Nanobody variants against a fabid FAS1 domain-containing protein

Target, a FAS1 domain-containing protein from fabids (possibly a single domain of it): MGLQHLFMILFLFGFAKSQPTIHPFNHTDLQAAIGDMRARSFYGFAMLLQMLNGTSQPSRELTYLMPGDRELSASAMSADEIEDFLLSHAILMPLYFNDLSHFPTGTLVPSGMDSRMIRIHNRGRGDYFVNNAQIVSVNVCLNSVIKCHGVDAIIEYD

Starting nanobody (VHH): EVQLVESGGGLVQPGGSLTLSCAASGFTIELATMAWYRQAPGKKRELVAGITWTGRTYYMDSVKGRFTISRDNAKNSVYLQMNSLRAEDTAVYYCARKEKTSLGPEAPVYSWGQGTLVTVSS

The two are predicted to dock like this:
Amino acid sequence: MGLQHLFMILFLFGFAKSQPTIHPFNHTDLQAAIGDMRARSFYGFAMLLQMLNGTSQPSRELTYLMPGDRELSASAMSADEIEDFLLSHAILMPLYFNDLSHFPTGTLVPSGMDSRMIRIHNRGRGDYFVNNAQIVSVNVCLNSVIKCHGVDAIIEYD
Amino acid sequence: EVQLVESGGGLVQPGGSLTLSCAASGFTIELATMAWYRQAPGKKRELVAGITWTGRTYYMDSVKGRFTISRDNAKNSVYLQMNSLRAEDTAVYYCARKEKTSLGPEAPVYSWGQGTLVTVSS
């Protein structure tokens, strides 16, 4: 085991210990993620987050799994469904694509859906799935503790 | 183990006020939808108030303007401020964790607390 592998392991364990502090202007992590989503043409998902960003903010780091605008448009989602939709498209841990790619196929991770898990499938050659949906845009959110990836379908649960 | 523990019930005169508290353990309420139900003797349990993870609230018609639900994620707790109490508010009050952000009375409940008795009597 070389020193380069030890450095990689240390970086993967994330020794940066700063936690975000909530202030009147500390929407910065959410707004940075929204900006990244817009820059990569995830306008629908960004709009849904913007509509609900106000007074109650999760303080935890998480990963959003974002259907594209075409998929969101086709879903005909009502305003009453936005809160549940966002929970169903969140993993309750901050995962870069590299983190996802190291999970054994079939690994279960906690979702924002109450007591429901997302199953990560590895089909090789970069074909990774979260439940029914394939990850098709990786590491969209790079400027925030909130991570996000694009998926090709609305995520469904058994 | 998920637990919801209610407190703050008691005897109060009509027109009085009480604050009910619900302390959650075994999960964080940060992304949960939480609610208060009540059950009077001989009656079915009914939804009184609810609050989603984004802070959206619901109240049954008979308590609107008198009761306020709130959450404190840092204390992992939910509260029900009850003002202008009436005899018909007498019931056992239950804290609940709901499975979805729908706050209708038919929406499923994942977990119940043990309840705290509120008696409104002159």

The site combined a helical stretch of the target, bearing acidic E83 and D84 and hydrophobic L86 and L87, with loop residues including S56, P58, S59, R60, L92 and D114. Numbering is sequential along each chain and follows no antibody scheme. In the starting nanobody, CDR1 lay against target P58 to R60 and nearby leucines, CDR2 gathered around target E83, and CDR3 reached target D84, D114 and S115.

All structures and binding changes described here were computed by structure prediction, and none was measured. Each mutant was built on the best design so far, the incumbent, and compared with it.

Mutant 1. T52->N replaced a CDR2 threonine that had hydrogen-bonded to target E83 and rested against it. The result was a predicted loss, and the starting design remained the incumbent. The mutant could not be placed reliably on the target, so its contacts were unknown. Asparagine can also donate a hydrogen bond, but its donor lies farther from the backbone than a threonine hydroxyl does, which may have spoiled the fit to the carboxylate.

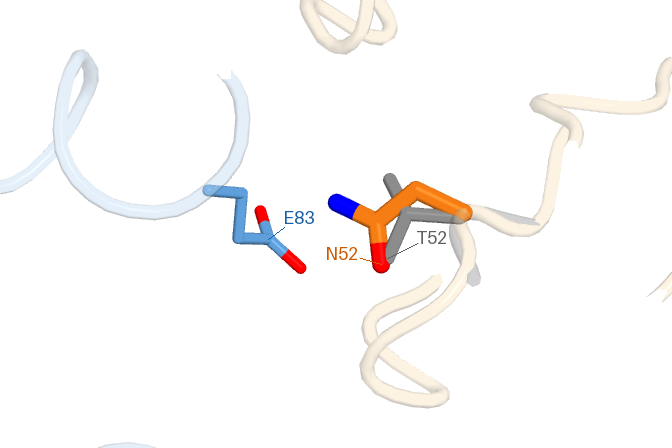
T52->N beside target E83, with the old side chain in gray, the new one in orange and the target in blue. Throughout, dashed lines are the polar contacts of just the one model drawn; some don't hold up in repeat predictions, and the text doesn't count them.

Mutant 2. Y110->D put an aspartate in CDR3 where tyrosine had formed a hydrogen bond with target S115. Predicted affinity was lower, and the substitution was dropped. No dependable complex emerged. The shorter side chain may have failed to reach S115, and its negative charge would plausibly have been unwelcome near target D114.

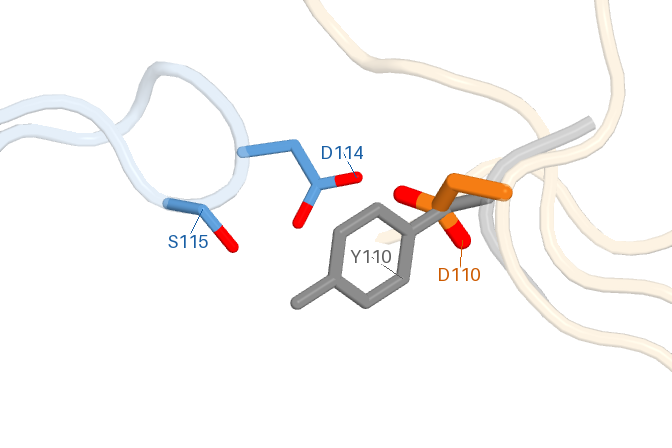
Y110->D with target D114 and S115.

Mutant 3. T54->N altered another CDR2 threonine that lay against target E83 and hydrogen-bonded to it. This mutant underperformed in silico and was set aside. Its binding geometry was uncertain, but the parallel with position 52 suggested that E83 was better served by compact hydroxyl side chains than by longer amides.

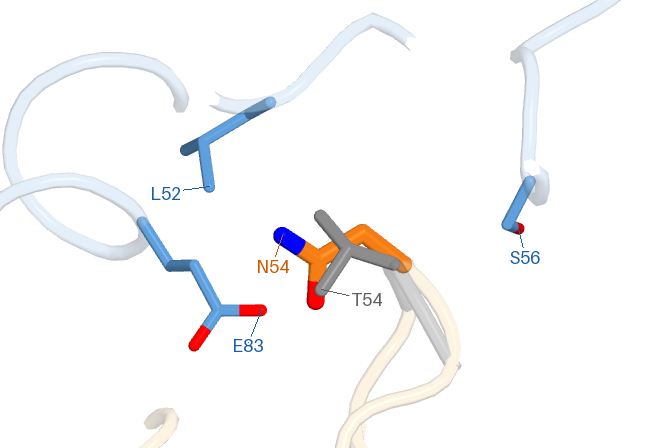
T54->N with target L52, S56 and E83.

Mutant 4. K98->N removed the charge from a CDR3 residue that had no persistent contact with the target. The change was expected to hurt and was not kept. The prediction did not settle on a binding mode, and the contacts offered no explanation. An effect on the shape of CDR3, or on its long-range attraction to an acidic surface, was possible.

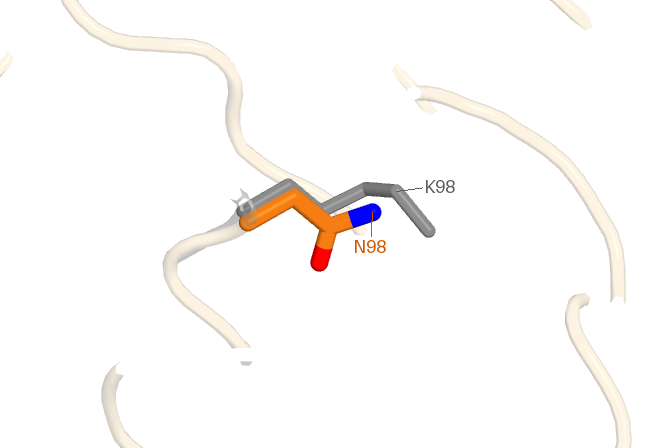
K98->N, with no target residue near enough to be drawn.

Mutant 5. T101->S took a methyl group from a CDR3 threonine that had packed against target E83 and D84 and hydrogen-bonded to D84 through both backbone and side chain. This gave a predicted gain, and the mutant became the incumbent. Serine preserved the hydrogen bonds to D84 and now sat against target D80 and E83. Elsewhere, binder E30 lost its packing against target R60 and its bond to that residue's backbone. The smaller side chain may have let CDR3 settle more comfortably on the helix while retaining the hydroxyl.

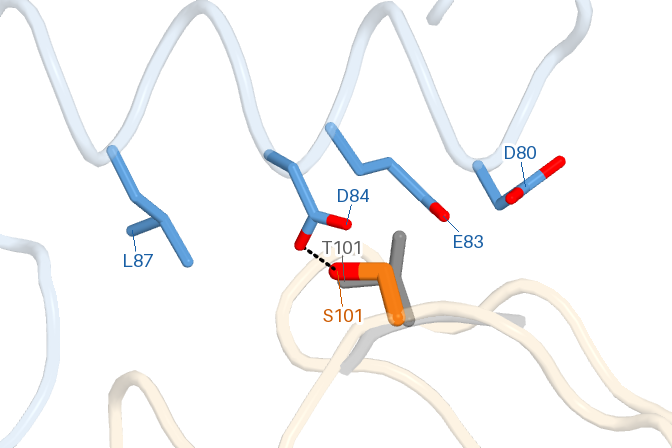
T101->S with target D80, E83, D84 and L87.

Mutant 6. T52->N was tried again, now alongside S101, with the threonine still touching and hydrogen-bonding to target E83. It was predicted to be damaging in this background too, and T52 stayed. Once more there was no trustworthy placement. The repeat supported the inference that the preference for threonine came from its local fit to E83.

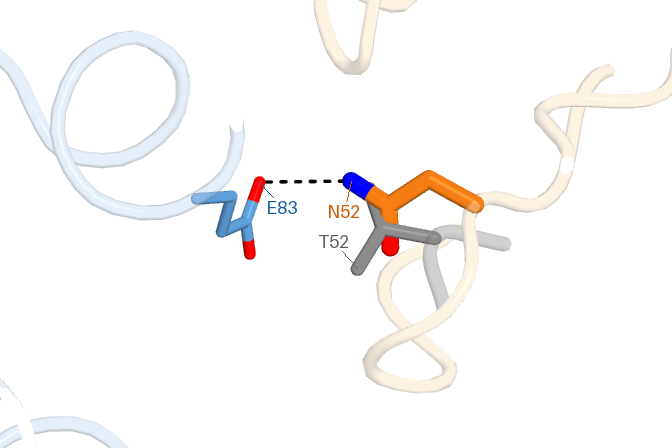
T52->N with target E83.

Mutant 7. S102->P introduced proline at a CDR3 position where serine had rested against target D80. A large predicted loss followed, so the serine was retained. The new contacts could not be established. Proline restricts the backbone and has neither an amide hydrogen nor a hydroxyl, so it may have distorted the segment that presented neighboring S101 to target D84.

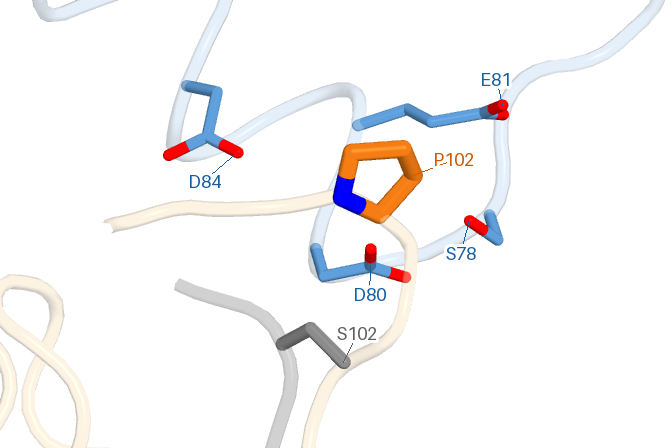
S102->P with target S78, D80, E81 and D84.

Mutant 8. W53->V exchanged the CDR2 tryptophan, then lying against target P58, E83 and L87, for a small branched side chain. Predicted affinity was far lower, and the incumbent stood. The modelled complex was too uncertain to interpret. Valine is hydrophobic but covers much less surface than an indole ring, and it probably could not span the gap between the target's loop proline and its helix.

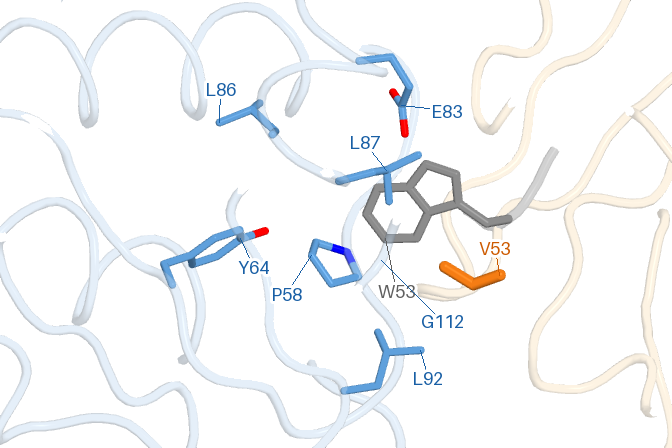
W53->V with target P58, Y64, E83, L86, L87, L92 and G112.

Mutant 9. E30->H/Y110->M changed CDR1 and CDR3 together. Binder E30 had packed against target P58 and S59 and hydrogen-bonded to the side chain and backbone of S59, whereas binder Y110 by now only grazed target D114 and S115. The pair was predicted to be severely damaging, and neither substitution was carried forward. No reliable binding mode was found. Loss of the glutamate's hydrogen bonds was a plausible cause, but the effects of the two substitutions could not be separated.

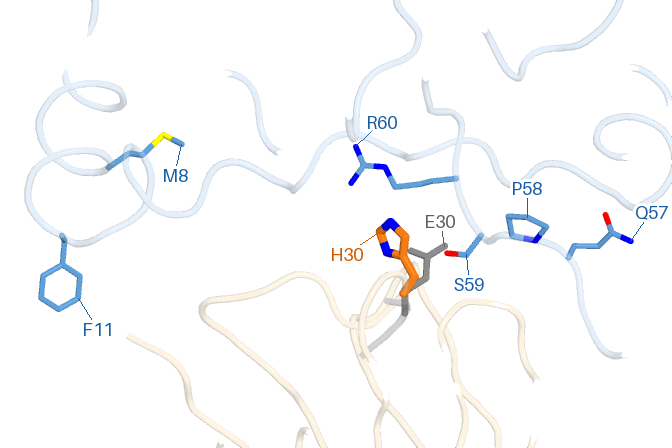
E30->H with target M8, F11, Q57, P58, S59 and R60.

Mutant 10. G104->R placed a long, positive side chain in CDR3, at a glycine with no lasting target contact. The mutant outperformed the incumbent in silico and replaced it. The arginine made no stable contact either, but binder E30 regained its hydrogen bond to the backbone of target R60 and formed a salt bridge with that residue. Added positive charge near the acidic helix, or a less flexible CDR3, might have contributed, although the contacts did not show how the change reached CDR1.

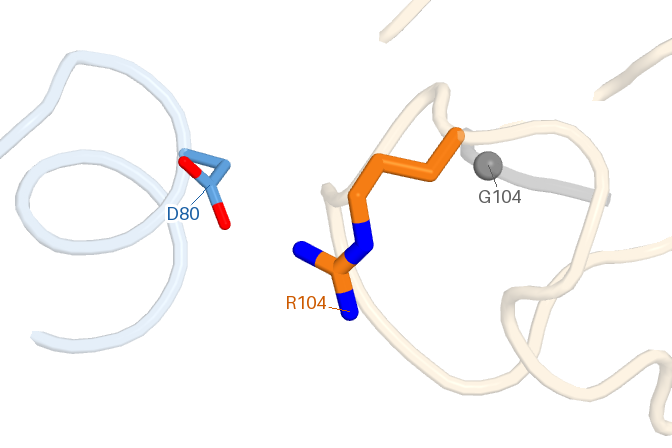
G104->R with target D80.

Mutant 11. F27->M swapped an aromatic CDR1 residue, which had not consistently touched the target, for a flexible hydrophobic one. Predicted affinity was higher, and M27 joined S101 and R104 in the incumbent. The methionine only brushed target D114, which seemed too little to explain the result. A change in how CDR1 packed against the rest of the nanobody was one possibility.

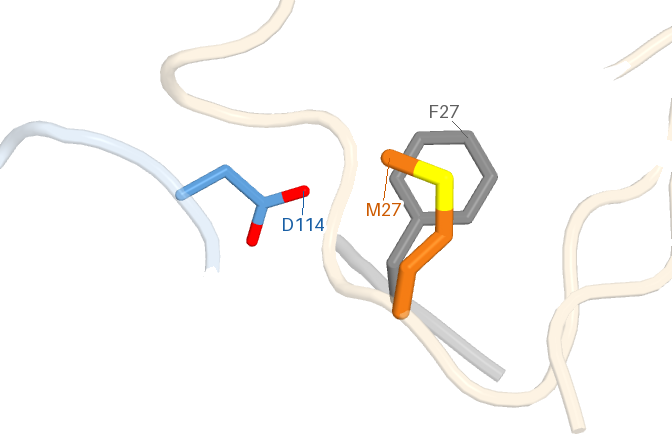
F27->M with target D114.

Mutant 12. I29->F/Y58->N enlarged a CDR1 side chain and shortened one in CDR2, neither of which had been in regular contact with the target. The combination was predicted to be advantageous, and both substitutions passed into the incumbent. F29 and N58 also stayed out of sustained contact, so the interface did not account for the gain. Any effect was presumably indirect, perhaps through loop conformation, and could not be assigned to either substitution alone.

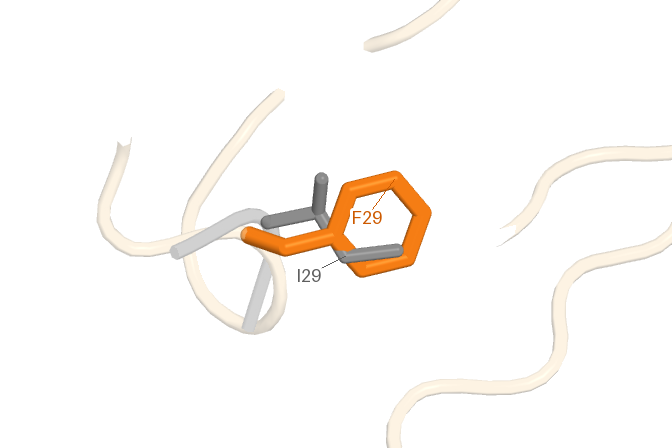
I29->F, with no target residue near enough to be drawn.

Mutant 13. R56->Y replaced the CDR2 arginine that had formed a salt bridge with target E83 and lain along target A79 and D80. The mutant underperformed by a wide margin in silico and was discarded. Its position on the target was unresolved. Tyrosine offers packing surface and a hydroxyl but no positive charge, so loss of the ion pair was the likely cause.

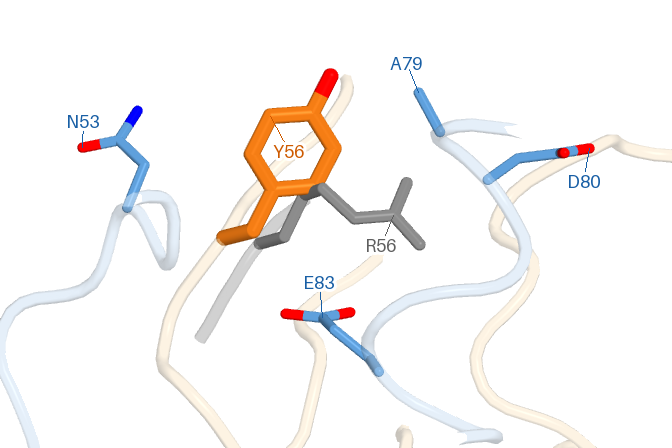
R56->Y with target N53, A79, D80 and E83.

Mutant 14. R56->W put a larger aromatic ring in place of the same arginine, the partner of target A79, D80 and E83. Here too the predicted loss was large, and R56 was kept. The prediction again gave no credible arrangement of the complex. Taken with the tyrosine result, this suggested that aromatic bulk could not stand in for a flexible, positive side chain on the acidic helix.

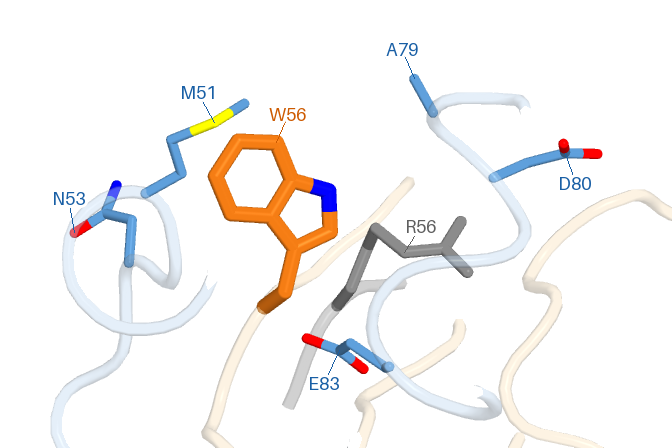
R56->W with target M51, N53, A79, D80 and E83.

Mutant 15. E30->R reversed the charge of the CDR1 glutamate, which had held target S59 by packing and hydrogen bonds and target R60 by a salt bridge. The substitution was expected to hurt greatly and was rejected. The new arginine lay against R60, bringing like charges together, and the bonds to S59 were gone. Binder W53 also lost its contact with target L52 and its hydrogen bond to the backbone of target E83, while binder R97 gained packing against target D114. Replacing attraction with repulsion probably drove the loss and may have unsettled CDR2 as well.

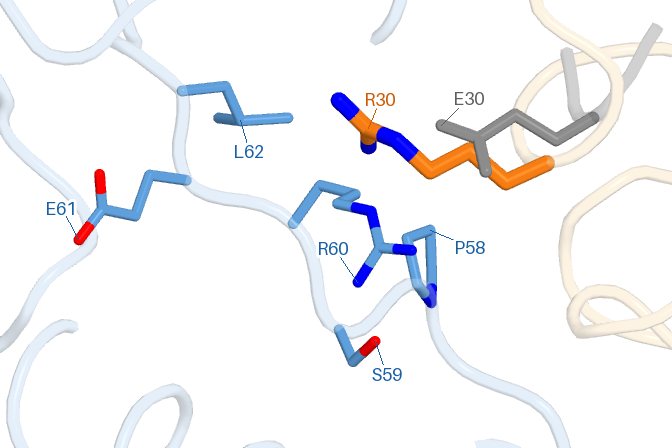
E30->R with target P58, S59, R60, E61 and L62.

Mutant 16. G55->L added a hydrophobic side chain at a CDR2 glycine that had no persistent target contact. It was predicted to be tolerated, with essentially no change, and the incumbent kept its glycine. The leucine rested against target S56, while binder W53 lost its hydrogen bond to the backbone of target E83. These changes may have offset each other, or each may have mattered little.

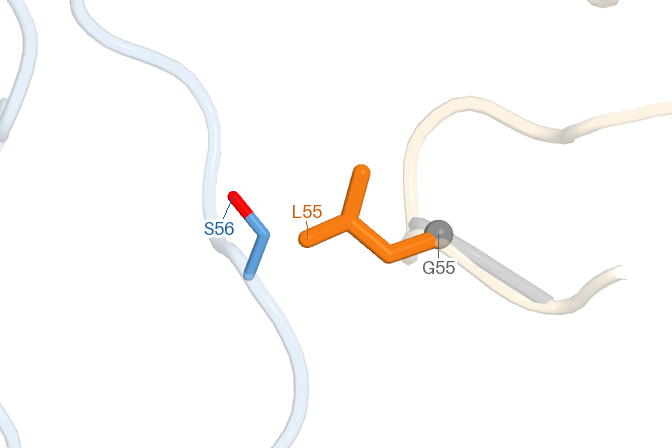
G55->L with target S56.

Mutant 17. W53->S/R56->L changed two CDR2 residues at once. The tryptophan had nestled among target L52, P58, E83, L86 and L87 and hydrogen-bonded to the E83 backbone, and the arginine had touched target A79 and D80 and paired with the charge of E83. Predicted affinity was much lower, and the incumbent was unchanged. No dependable placement was obtained. Removing both the broad ring and the positive charge probably left CDR2 with little grip, in keeping with the single mutants at these positions, although each substitution's share was unknown.

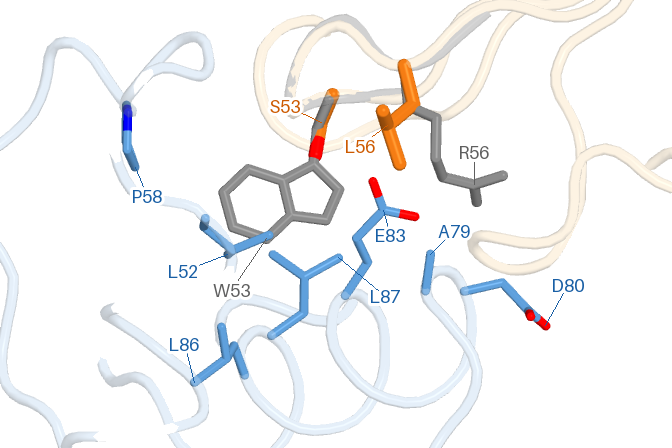
W53->S/R56->L with target L52, P58, A79, D80, E83, L86 and L87.

The best design of the series was mutant 12, which differed from the start by F27->M/I29->F/Y58->N/T101->S/G104->R. It far outperformed the starting nanobody in silico, and its interface was predicted with confidence.

Final nanobody: EVQLVESGGGLVQPGGSLTLSCAASGMTFELATMAWYRQAPGKKRELVAGITWTGRTNYMDSVKGRFTISRDNAKNSVYLQMNSLRAEDTAVYYCARKEKSSLRPEAPVYSWGQGTLVTVSS

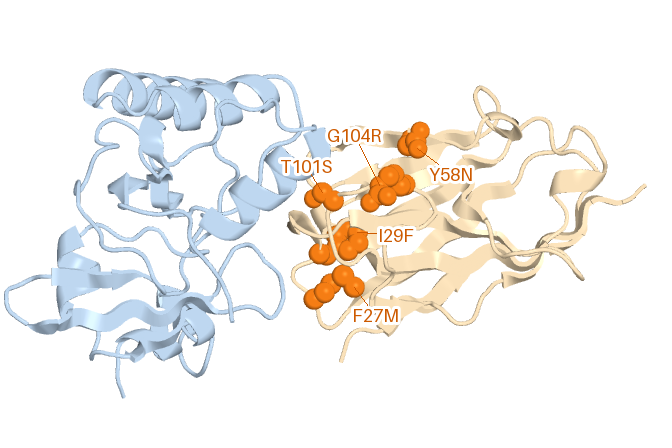
The whole final complex, with the target in pale blue, the binder in pale orange and the side chains that differ from the start as orange spheres.

Overall, the predictions favored a binder that met the target's acidic helix with short hydroxyl side chains and positive charge. Binder T52 and T54 hydrogen-bonded to target E83, and binder R56 formed a salt bridge with it. At binder position 101, serine was preferred to threonine as the hydrogen-bond partner of target D84, against which binder K100 also packed. The adjoining hydrophobic patch favored a large aromatic residue, with binder W53 spanning target L52, P58, L86 and L87. The target loop at S59 and R60 favored an acidic hydrogen-bond acceptor, supplied by binder E30. Binder L31, against target P58, L87 and L92, and binder R97, paired with target D114, completed the modelled interface but were never varied.

The predictions argued against asparagine at binder positions 52, 54 or 98, a small side chain at 53, uncharged aromatics at 56, positive charge at 30, proline at 102 and aspartate at 110. They favored keeping the chemistry of the main contacts and varying the loop positions around them, where M27, R104 and the F29/N58 pair brought predicted gains with little or no direct contact with the target.